# Question by question: a nanobody against Odorant-binding protein 7

The target is Odorant-binding protein 7 from Culicidae, the mosquitoes; proteins of this family carry small, mostly greasy odour molecules. The sequence used may be one domain of it. The binder is a nanobody, a single antibody domain that reaches its target mainly through three loops, CDR1, CDR2 and CDR3. Residues are numbered sequentially along each chain shown.

Target sequence: MLHEICIAESGASEELLRTCLGGTVPEDPASKCYIHCLFDKIDVVDEETGRILLDRLLYIIPDDVKQAVDHLTRECSHIVTPDKCETAYETVKCYFNAHDEVIKFCHLLVME

Starting nanobody: EVQLVESGGGLVQAGGSLRLSCVASGITYDLIIMAWYRQPPGNERDWVATILDRYPSYADSVKGRFTVSRDNAKNTLYLQMNSLEPEDTATYYCWDFRSEIWGQGTLVTVSS

This is the structural model for those sequences.
Amino acid sequence: MLHEICIAESGASEELLRTCLGGTVPEDPASKCYIHCLFDKIDVVDEETGRILLDRLLYIIPDDVKQAVDHLTRECSHIVTPDKCETAYETVKCYFNAHDEVIKFCHLLVME
Amino acid sequence: EVQLVESGGGLVQAGGSLRLSCVASGITYDLIIMAWYRQPPGNERDWVATILDRYPSYADSVKGRFTVSRDNAKNTLYLQMNSLEPEDTATYYCWDFRSEIWGQGTLVTVSS
């Protein structure tokens, strides 16, 4: 129940999260912390810096997905801000610019 | 302390089915990502399947034949293996992503 856990922790609106289906990463503070919660629960957040390190998943994903994860990591893993929720938001924005299947990522955000 | 215990392995003829179970104990966090690996005799461990929250993914060699699932109330991960082939002969390991703990393994032998 990752979606339910992170809604409860962030207070994010499901309706605002669904705006990403129109190609926009939601910008309200609760949505940013929802995104951070997702990454934190799957253990890809570096606890010291708040960076998102998707390459931690390489050992547990199909080979055809590994190339995409490597690409996103190389393009977007440098992003750090003082606020961990903002770091997660900026990183997802980077993913949207670096990956052709924006809608697929949005389905992960809004699907339970 | 996290412990994973696999069961359900055995000898089966080609074309047969088995269901493996992995019971987790000592858990102090949400089990979000778990996986099955297998180690054929004399070879390295190969990834088989992952379940991330409720979303399964599979190695190409087992797609359509194997199904990963879990029962969160029992902290139990399952691997349903159908249409077994001799190449599926291996020790099957359950793995928890967050703790990085492995189970002891359960042997599956598929005879031709």
């Amino acid at each position: 129940m990752l979606h339910e856990i992170c809604i409860a922790e962030s207070g994010a609106s499901e309706e605002l999260l669904r705006t990403c289906l129109g190609g926009t990463v939601p910008e309200d503070p609760a949505s940013k912390c929802y995104i951070h919660c997702l990454f934190d629960k799957i253990d890809v957040v570096d606890e010291e810096t708040g960076r998102i390190l998707l390459d931690r998943l390489l050992y547990i994903i199909p080979d055809d997905v590994k190339q995409a994860v490597d690409h996103l990591t190389r393009e977007c893993s440098h992003i750090v801000t003082p606020d961990k929720c903002e770091t997660a938001y900026e990183t997802v924005k980077c993913y949207f610019n670096a990956h052709d299947e924006v809608i697929k990522f949005c389905h992960l955000l809004v699907m339970e | 302390e996290v412990q994973l215990v696999e069961s359900g392995g055995g000898l089966v003829q080609a074309g047969g089915s088995l269901r493996l179970s992995c019971v987790a104990s000592g858990i102090t966090y949400d089990l979000i990502i778990m996986a099955w690996y297998r180690q054929p005799p004399g070879n390295e461990r190969d990834w088989v399947a992952t379940i991330l929250d409720r979303y399964p993914s599979y190695a190409d060699s087992v797609k359509g034949r194997f199904t990963v699932s879990r029962d969160n109330a029992k902290n139990t991960l399952y691997l349903q293996m159908n249409s077994l082939e001799p190449e599926d002969t291996a020790t099957y390991y359950c793995w928890d992503f967050r703790s990085e703990i492995w189970g002891q393994g359960t042997l599956v032998t598929v005879s031709s």

In the starting model, all three loops and part of the framework face a largely nonpolar patch. From CDR1, Asp30 packs against target Ile5, Ile32 against target Leu2 and Lys41, and Ile33 against target Ile42 and Ile60. In CDR2, Thr50 meets target Ile60, Asp53 meets target Met1 and Leu2, and Arg54 forms a salt bridge with target Glu112. CDR3 adds Trp95 on target Ile60, and Phe97 on target Asp43, Leu57 and Ile60. Framework residues Tyr37 and Trp47 hydrogen-bond to the target's backbone at Tyr59 and Ile60.

The structures are modelled, and every effect on binding described here comes from a computed score of the interface, not from a laboratory measurement. Each variant is compared with the baseline, meaning the best design so far.

## 1. Asp53Ile

Q: What happens when the acidic Asp53 in CDR2 becomes a greasy isoleucine?

A: The variant ranks lower, so the baseline keeps Asp53. In the baseline, this side chain packs against target Met1 and Leu2 and hydrogen-bonds to the backbone of Leu2. The model finds no trustworthy placement for the variant, so its new contacts cannot be read. A likely reason is that isoleucine has no polar group to replace that hydrogen bond.

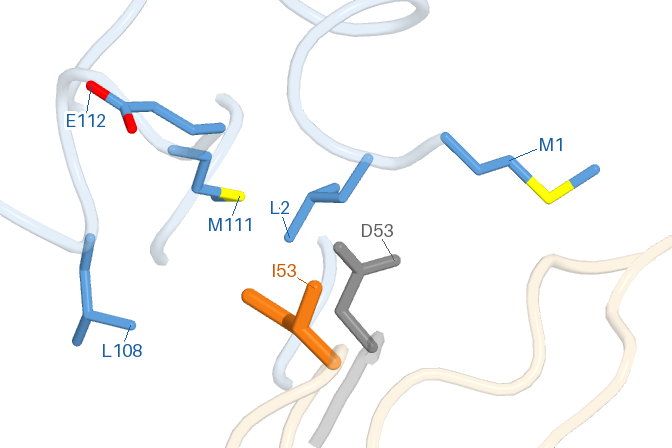
Asp53Ile in close-up, with the old side chain in gray, the new one in orange and target residues Met1, Leu2, Leu108, Met111 and Glu112 in blue. In every panel, a dashed line is a polar contact in that particular model; the text goes by what most predictions agree on, which may be fewer bonds.

## 2. Thr50Ile/Asp53Glu/Tyr55Pro

Q: Can CDR2 take three mutations at once, with isoleucine at 50, glutamate at 53 and proline at 55?

A: The combination comes out behind in the prediction and is set aside. All three original side chains hydrogen-bond to target backbone: Thr50 at Ile60, Asp53 at Leu2 and Tyr55 at Glu112. Isoleucine and proline cannot do this through their side chains, which may contribute. Glutamate keeps the acid but is longer. With no reliable pose for the variant, the loss cannot be divided among the three.

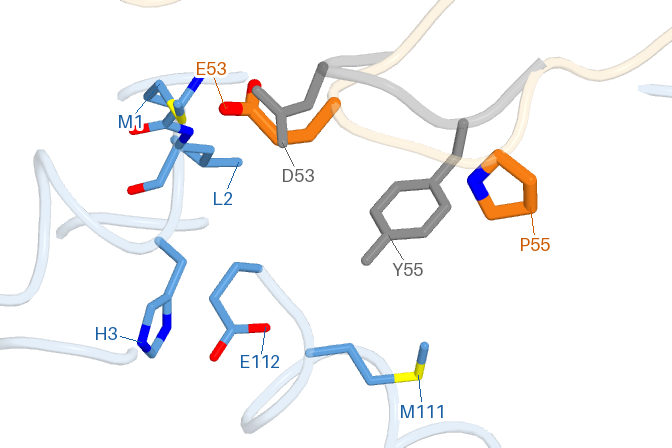
Asp53Glu and Tyr55Pro laid onto the earlier design's pose, with target residues Met1, Leu2, His3, Met111 and Glu112.

## 3. Ile33Phe/Tyr58Asn/Phe97Tyr

Q: What if CDR1 gains an aromatic ring at 33, CDR2 swaps Tyr58 for asparagine, and CDR3 gains a hydroxyl at 97?

A: This variant is predicted to destabilize the complex, and the baseline is unchanged. Ile33 packs on target Ile42 and Ile60, while Phe97 covers target Asp43, Leu57 and Ile60; Tyr58 makes only slight contact with target Pro62. The changes may fit this nonpolar area less well, but the variant's placement is uncertain and no single mutation can be blamed.

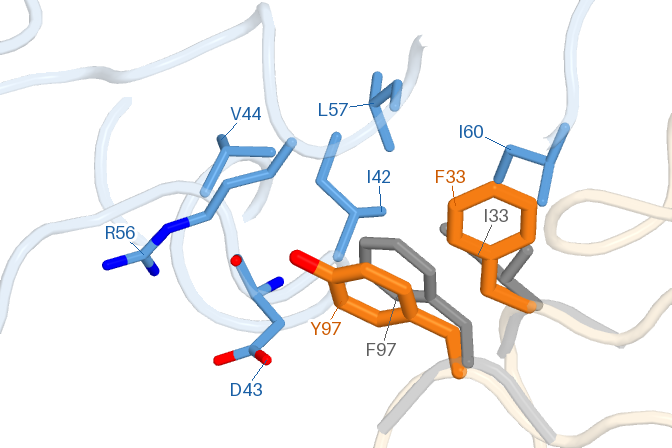
Ile33Phe and Phe97Tyr laid onto the earlier design's pose, with target residues Ile42, Asp43, Val44, Arg56, Leu57 and Ile60.

## 4. Ile32Glu/Arg98Tyr

Q: Target Lys41 is positively charged, so does a glutamate at CDR1 position 32 help, alongside tyrosine at CDR3 position 98?

A: The pair ranks lower and is not kept. Ile32 packs on target Leu2 as well as Lys41, and Arg98 has no steady contact to lose. Glutamate could in principle attract the lysine, but it also puts a charge beside greasy Leu2, which may cost more than it returns. The model gives no dependable view of either new side chain, so their shares stay unknown.

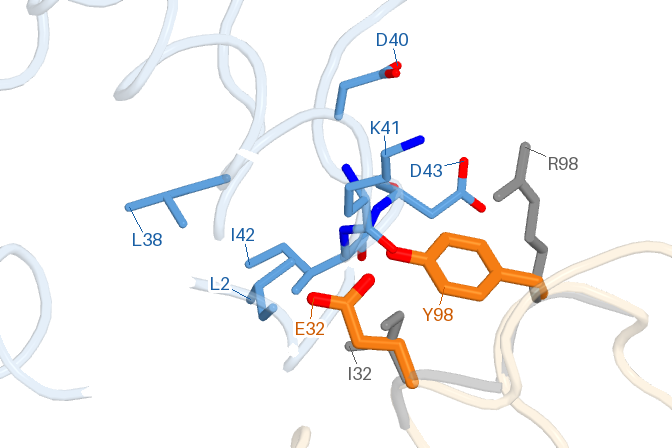
Ile32Glu and Arg98Tyr laid onto the earlier design's pose, with target residues Leu2, Leu38, Asp40, Lys41, Ile42 and Asp43.

## 5. Tyr55Val/Arg98Lys

Q: What follows from trading Tyr55 in CDR2 for a small valine while Arg98 in CDR3 becomes lysine?

A: Here the variant ranks higher, and both mutations enter the baseline. The contacts do not account for it: Tyr55 gives up its hydrogen bond to the backbone of target Glu112, and Val55 finds no steady partner. Lys98 grazes target Asp43, an oppositely charged neighbour, but Arg98 was positive too. Neither mutation can claim the gain.

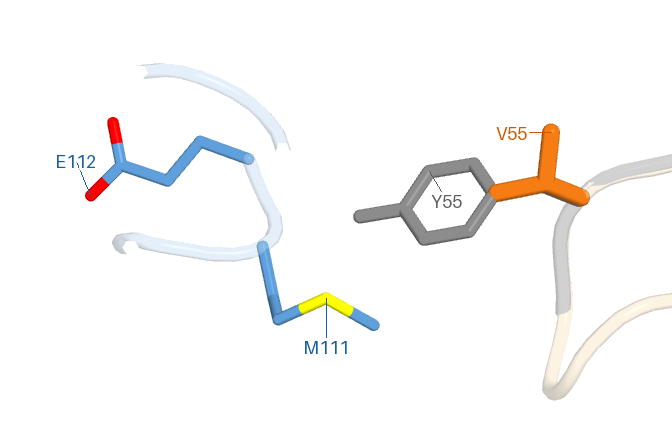
Tyr55Val in close-up, with target residues Met111 and Glu112.

## 6. Asp30Val/Thr50Ile

Q: Does the interface welcome more greasy surface, with valine at CDR1 position 30 and isoleucine at CDR2 position 50?

A: No; the prediction shows a loss, and the baseline keeps Asp30 and Thr50. Val30 actually touches more than Asp30 did, packing on target Met1 as well as Ile5. Ile50 still packs on target Ile60 but lacks threonine's hydrogen bond to its backbone. Elsewhere, Tyr37 loses its hydrogen bond to the backbone of target Tyr59, and Trp47 loses its packing on target Ile60 and Ile61. These lost contacts plausibly outweigh the added one, though the two mutations are not separated.

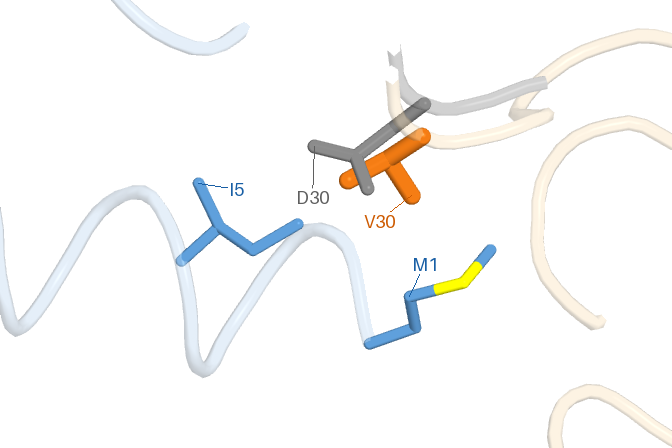
Asp30Val in close-up, with target residues Met1 and Ile5.

## 7. Leu52Gln/Tyr58Thr

Q: Can two CDR2 positions become smaller or more polar, with glutamine at 52 and threonine at 58?

A: The variant ranks far lower, and the baseline stays put. Leu52 packs on target Ile42, whereas Tyr58 only skims target Pro62. Glutamine's polar end is a poor match for an isoleucine, which may explain part of the drop. The variant has no reliable pose, and this test alone cannot separate the two mutations.

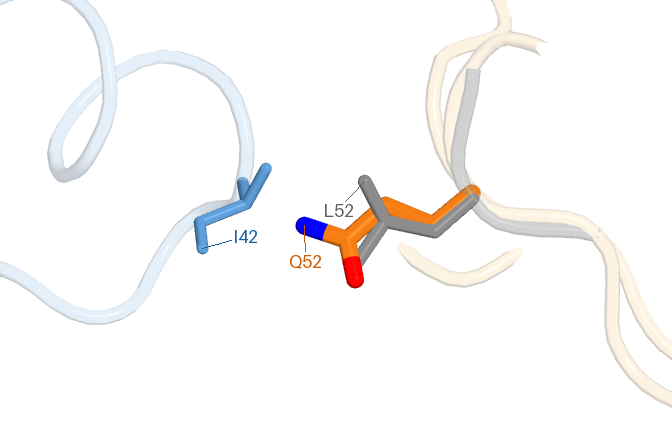
Leu52Gln laid onto the earlier design's pose, with target residue Ile42.

## 8. Ser57Phe

Q: What does a large aromatic ring do in place of the small Ser57 in CDR2?

A: This single mutation is predicted to stabilize the complex, and the baseline now carries Phe57. Both side chains pack on target Pro62, so the partner does not change. The likely difference is size: phenylalanine offers far more nonpolar surface to the proline than serine can.

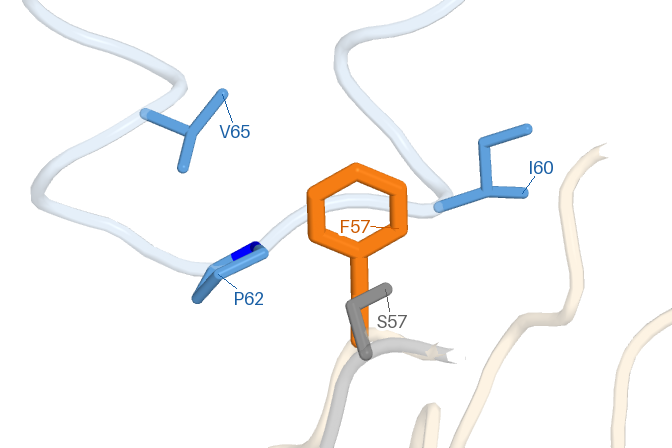
Ser57Phe in close-up, with target residues Ile60, Pro62 and Val65.

## 9. Leu31Arg/Ile32Arg

Q: How does CDR1 fare with two neighbouring arginines at 31 and 32?

A: It falls far behind in the prediction, and neither arginine is kept. In the baseline, Leu31 lightly touches target Met1 and Ile32 packs on target Leu2. Two positive charges replace greasy side chains beside nonpolar residues, with target Lys41 also nearby, so poor burial and charge repulsion are both plausible. The new contacts are unresolved, and the mutations were made together.

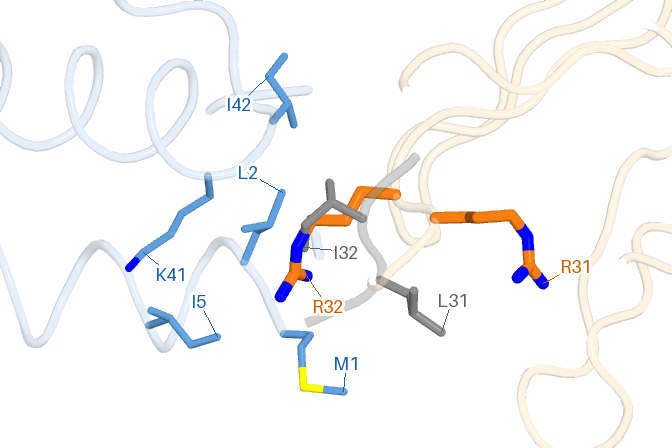
Leu31Arg and Ile32Arg in close-up, with target residues Met1, Leu2, Ile5, Lys41 and Ile42.

## 10. Asp30Leu/Ile32Glu/Trp95Ile

Q: What if CDR1 exchanges its acid at 30 for leucine and its isoleucine at 32 for glutamate, while Trp95 in CDR3 becomes isoleucine?

A: A large predicted loss follows, and the baseline is untouched. Asp30 packs on target Ile5, Ile32 on target Leu2 and Trp95 on target Ile60. The variant places a charge near Leu2 and shrinks the aromatic surface facing Ile60, and either could hurt. Without a dependable pose, the blame stays shared.

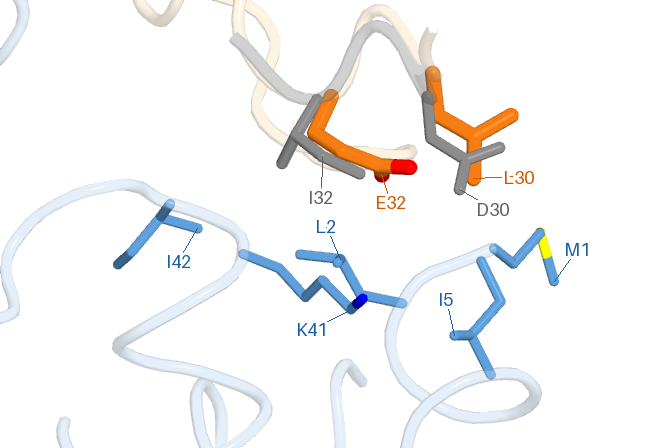
Asp30Leu and Ile32Glu in close-up, with target residues Met1, Leu2, Ile5, Lys41 and Ile42.

## 11. Leu31Phe/Thr50Val

Q: Valine is close to threonine in size, so can it stand in at CDR2 position 50 while Leu31 in CDR1 becomes phenylalanine?

A: The variant ranks far lower, leaving the baseline as it was. Phe31 touches target Met1 as lightly as Leu31 did. Val50 loses the hydrogen bond to the backbone of target Ile60 and most of the packing there. Tyr37 also loses its hydrogen bond to the backbone of target Tyr59, while Phe97 gains packing on Tyr59. Losing threonine's hydroxyl is a plausible cause, though Leu31Phe is not ruled out.

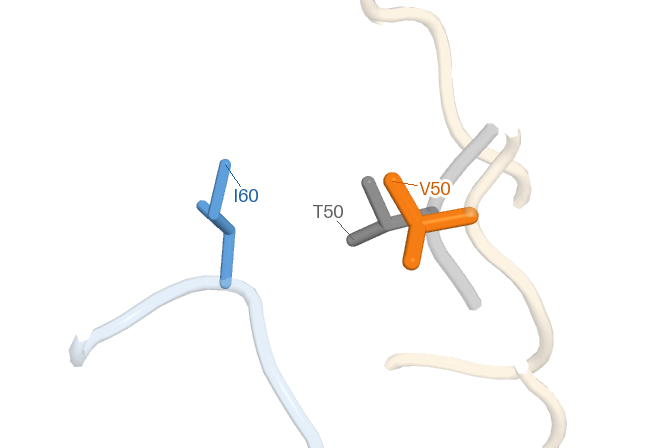
Thr50Val in close-up, with target residue Ile60.

## 12. Ile32Trp/Ile33Val/Val55Leu

Q: What comes of resizing three greasy side chains, with tryptophan at 32, valine at 33 and leucine at 55?

A: The trio comes out ahead in the prediction, and all three mutations join the baseline. Trp32 packs on target Met1, Leu2, Ile5 and Lys41, where Ile32 packed on Leu2 alone. Val33 keeps target Ile42 but drops Ile60, and Leu55 lightly touches target Leu108. Tyr37 trades its hydrogen bond at target Tyr59 for packing on Ile60, while Asp30 lets go of Ile5. Tryptophan's broad surface may drive the gain, but the mutations are not tested apart.

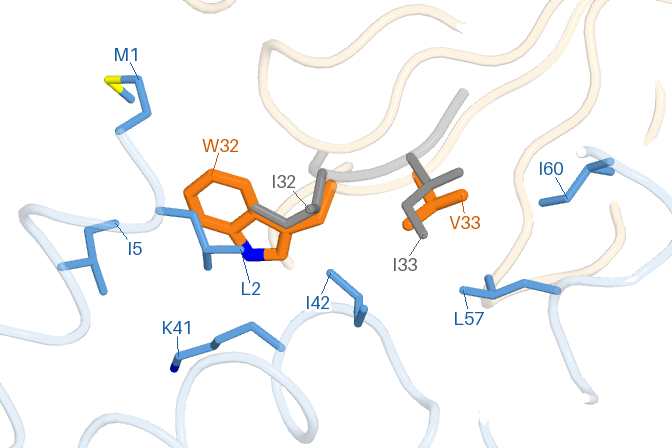
Ile32Trp and Ile33Val in close-up, with target residues Met1, Leu2, Ile5, Lys41, Ile42, Leu57 and Ile60.

## 13. Leu52Pro

Q: Is proline, also nonpolar, a workable replacement for Leu52 in CDR2?

A: It ranks far lower, and Leu52 remains. Leucine packs on target Ile42; the model cannot place the proline variant with confidence. Proline is smaller and restricts the backbone, so it may disturb the loop as well as reduce the packing.

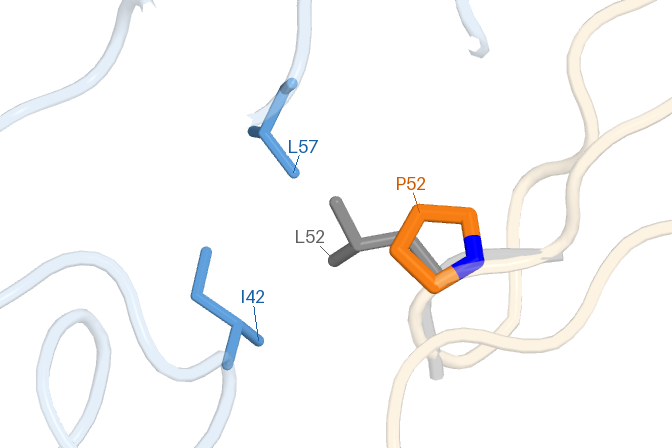
Leu52Pro laid onto the earlier design's pose, with target residues Ile42 and Leu57.

## 14. Leu52Glu

Q: And what if the same Leu52 becomes a negatively charged glutamate?

A: Again the predicted loss is large, and the baseline holds. The packing on target Ile42 is what is at stake, and no trustworthy new contact replaces it. A charge facing a greasy isoleucine is a likely reason.

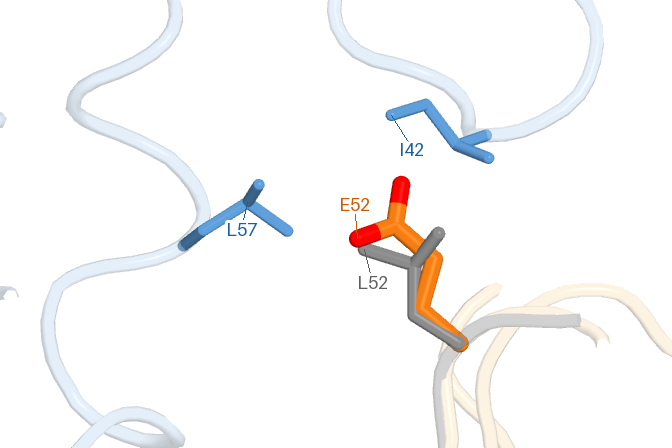
Leu52Glu laid onto the earlier design's pose, with target residues Ile42 and Leu57.

## 15. Phe97Tyr

Q: Phe97 in CDR3 sits near both polar and nonpolar target residues, so what does adding only a hydroxyl do?

A: On its own, the mutation is predicted to destabilize the complex, and Phe97 stays. Tyr97 gains a hydrogen bond to the backbone of target Asp43 and still packs on Asp43, Leu57 and Ile60. It loses packing on target Arg56, however, and Tyr37 loses its packing on Ile60. The new hydrogen bond apparently does not repay the lost packing and the cost of burying a polar group.

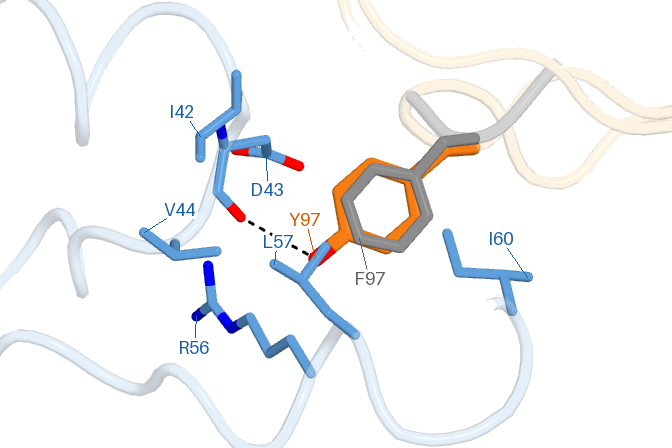
Phe97Tyr in close-up, with target residues Ile42, Asp43, Val44, Arg56, Leu57 and Ile60.

## 16. Thr50Tyr/Asp53Asn/Phe97Tyr

Q: How does Phe97Tyr fare when CDR2 also takes tyrosine at 50 and asparagine at 53?

A: The triple variant ranks far lower, and none of it is retained. Thr50 packs on target Ile60 and hydrogen-bonds to its backbone; Asp53 does the same with target Leu2 and also packs on Met111. Phe97Tyr alone costs less against this same baseline, so the CDR2 mutations probably add harm. Tyrosine's bulk at 50 is one possible reason, but the pose is too uncertain to tell.

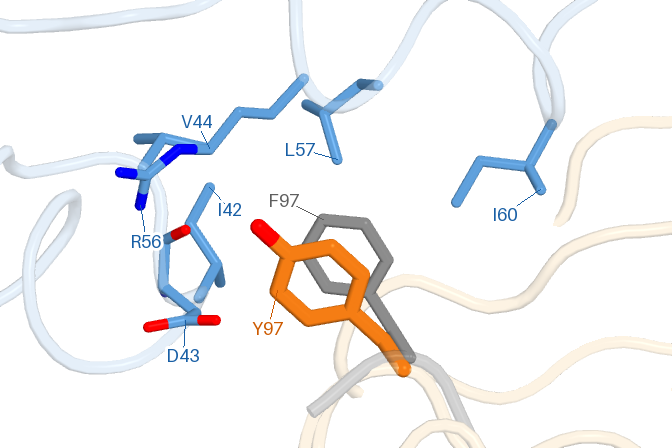
Phe97Tyr laid onto the earlier design's pose, with target residues Ile42, Asp43, Val44, Arg56, Leu57 and Ile60.

## 17. Leu52Ile/Tyr58Val

Q: Does CDR2 accept a change of shape at 52, from leucine to isoleucine, together with valine at 58?

A: It does: the variant ranks higher, and both mutations pass into the baseline. Ile52 packs on target Leu57 as well as Ile42, while Val58 skims target Pro62 much as Tyr58 did. The extra nonpolar contact at 52 is a reasonable explanation, but Tyr58Val may contribute too.

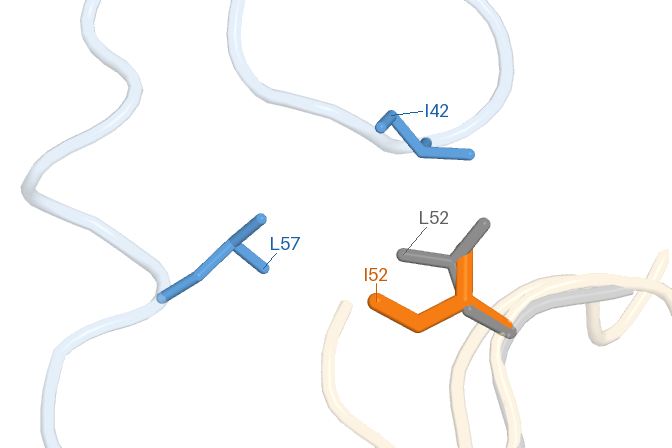
Leu52Ile in close-up, with target residues Ile42 and Leu57.

## 18. Trp32Phe/Val33Leu/Ile52Leu

Q: Can other greasy side chains serve as well, with phenylalanine at 32 and leucine at both 33 and 52?

A: They come out behind in the prediction, so the baseline is kept. Phe32 touches the same four target residues as Trp32, though with a smaller ring system. Leu33 moves from target Ile42 to Ile60, and Leu52 gives up Leu57. Reduced or shifted packing fits the result, but the three effects are not separated.

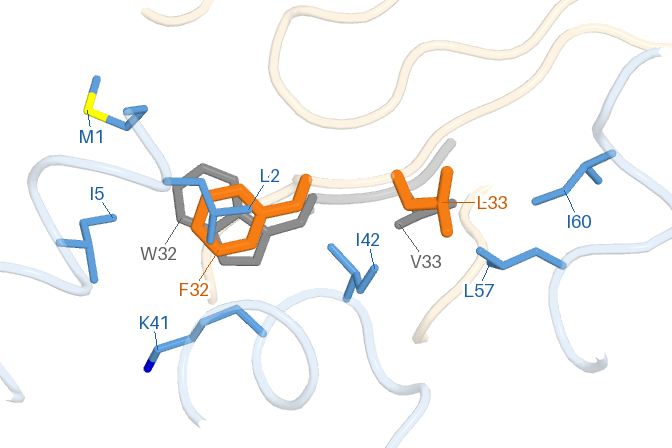
Trp32Phe and Val33Leu in close-up, with target residues Met1, Leu2, Ile5, Lys41, Ile42, Leu57 and Ile60.

## The final design

Q: Which design finishes best?

A: It is the baseline reached with Leu52Ile/Tyr58Val, and it ranks far higher than the start. It differs by Ile32Trp, Ile33Val, Leu52Ile, Tyr55Leu, Ser57Phe, Tyr58Val and Arg98Lys.

Final nanobody: EVQLVESGGGLVQAGGSLRLSCVASGITYDLWVMAWYRQPPGNERDWVATIIDRLPFVADSVKGRFTVSRDNAKNTLYLQMNSLEPEDTATYYCWDFKSEIWGQGTLVTVSS

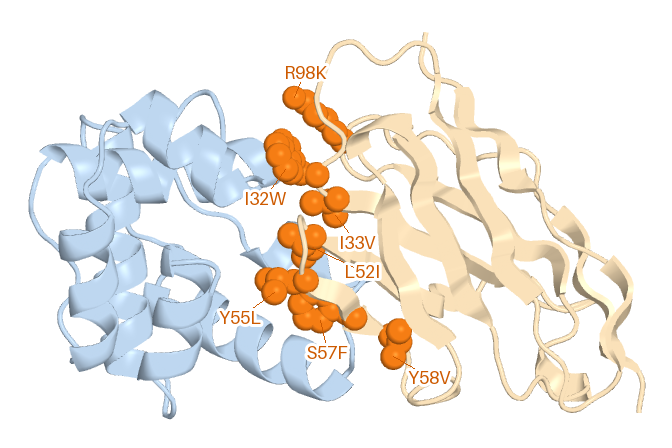
The whole final complex, with the target in pale blue, the binder in pale orange and the side chains that differ from the start as orange spheres.

## What this target wants from a binder

Q: Which positions carry the modelled interface, and what does each need?

A: The predictions favor greasy side chains that fit closely. Position 52 should be nonpolar and well shaped for target Ile42 and Leu57: isoleucine is in the best design, leucine is workable, and proline or glutamate alone costs a great deal. Position 57 favors phenylalanine against target Pro62. Position 97 favors phenylalanine over tyrosine. At 32, tryptophan spans target Met1, Leu2, Ile5 and Lys41, and every variant with a charge there ranks lower, though always alongside other mutations. Valine at 33 belongs to the best design, but its own effect is untested.

Q: Where does polarity belong?

A: It belongs where it meets the target's backbone. Asp53 at target Leu2 is worth keeping, since isoleucine alone ranks lower. Thr50 at target Ile60 looks similar: every replacement ranks lower, but always in company. Trp47 also bonds there and packs on target Ile60, Ile61 and Pro62, though it was never varied.

Q: What should be avoided?

A: Avoid charges facing the nonpolar patch, and greasy swaps that give up a backbone hydrogen bond. More contacts do not guarantee a better prediction, and the gain from Tyr55Val/Arg98Lys remains unexplained. One open point is binder Asp60, which lies near target Asp63 with the same charge and was never varied. Whether any of these designs truly binds is unknown.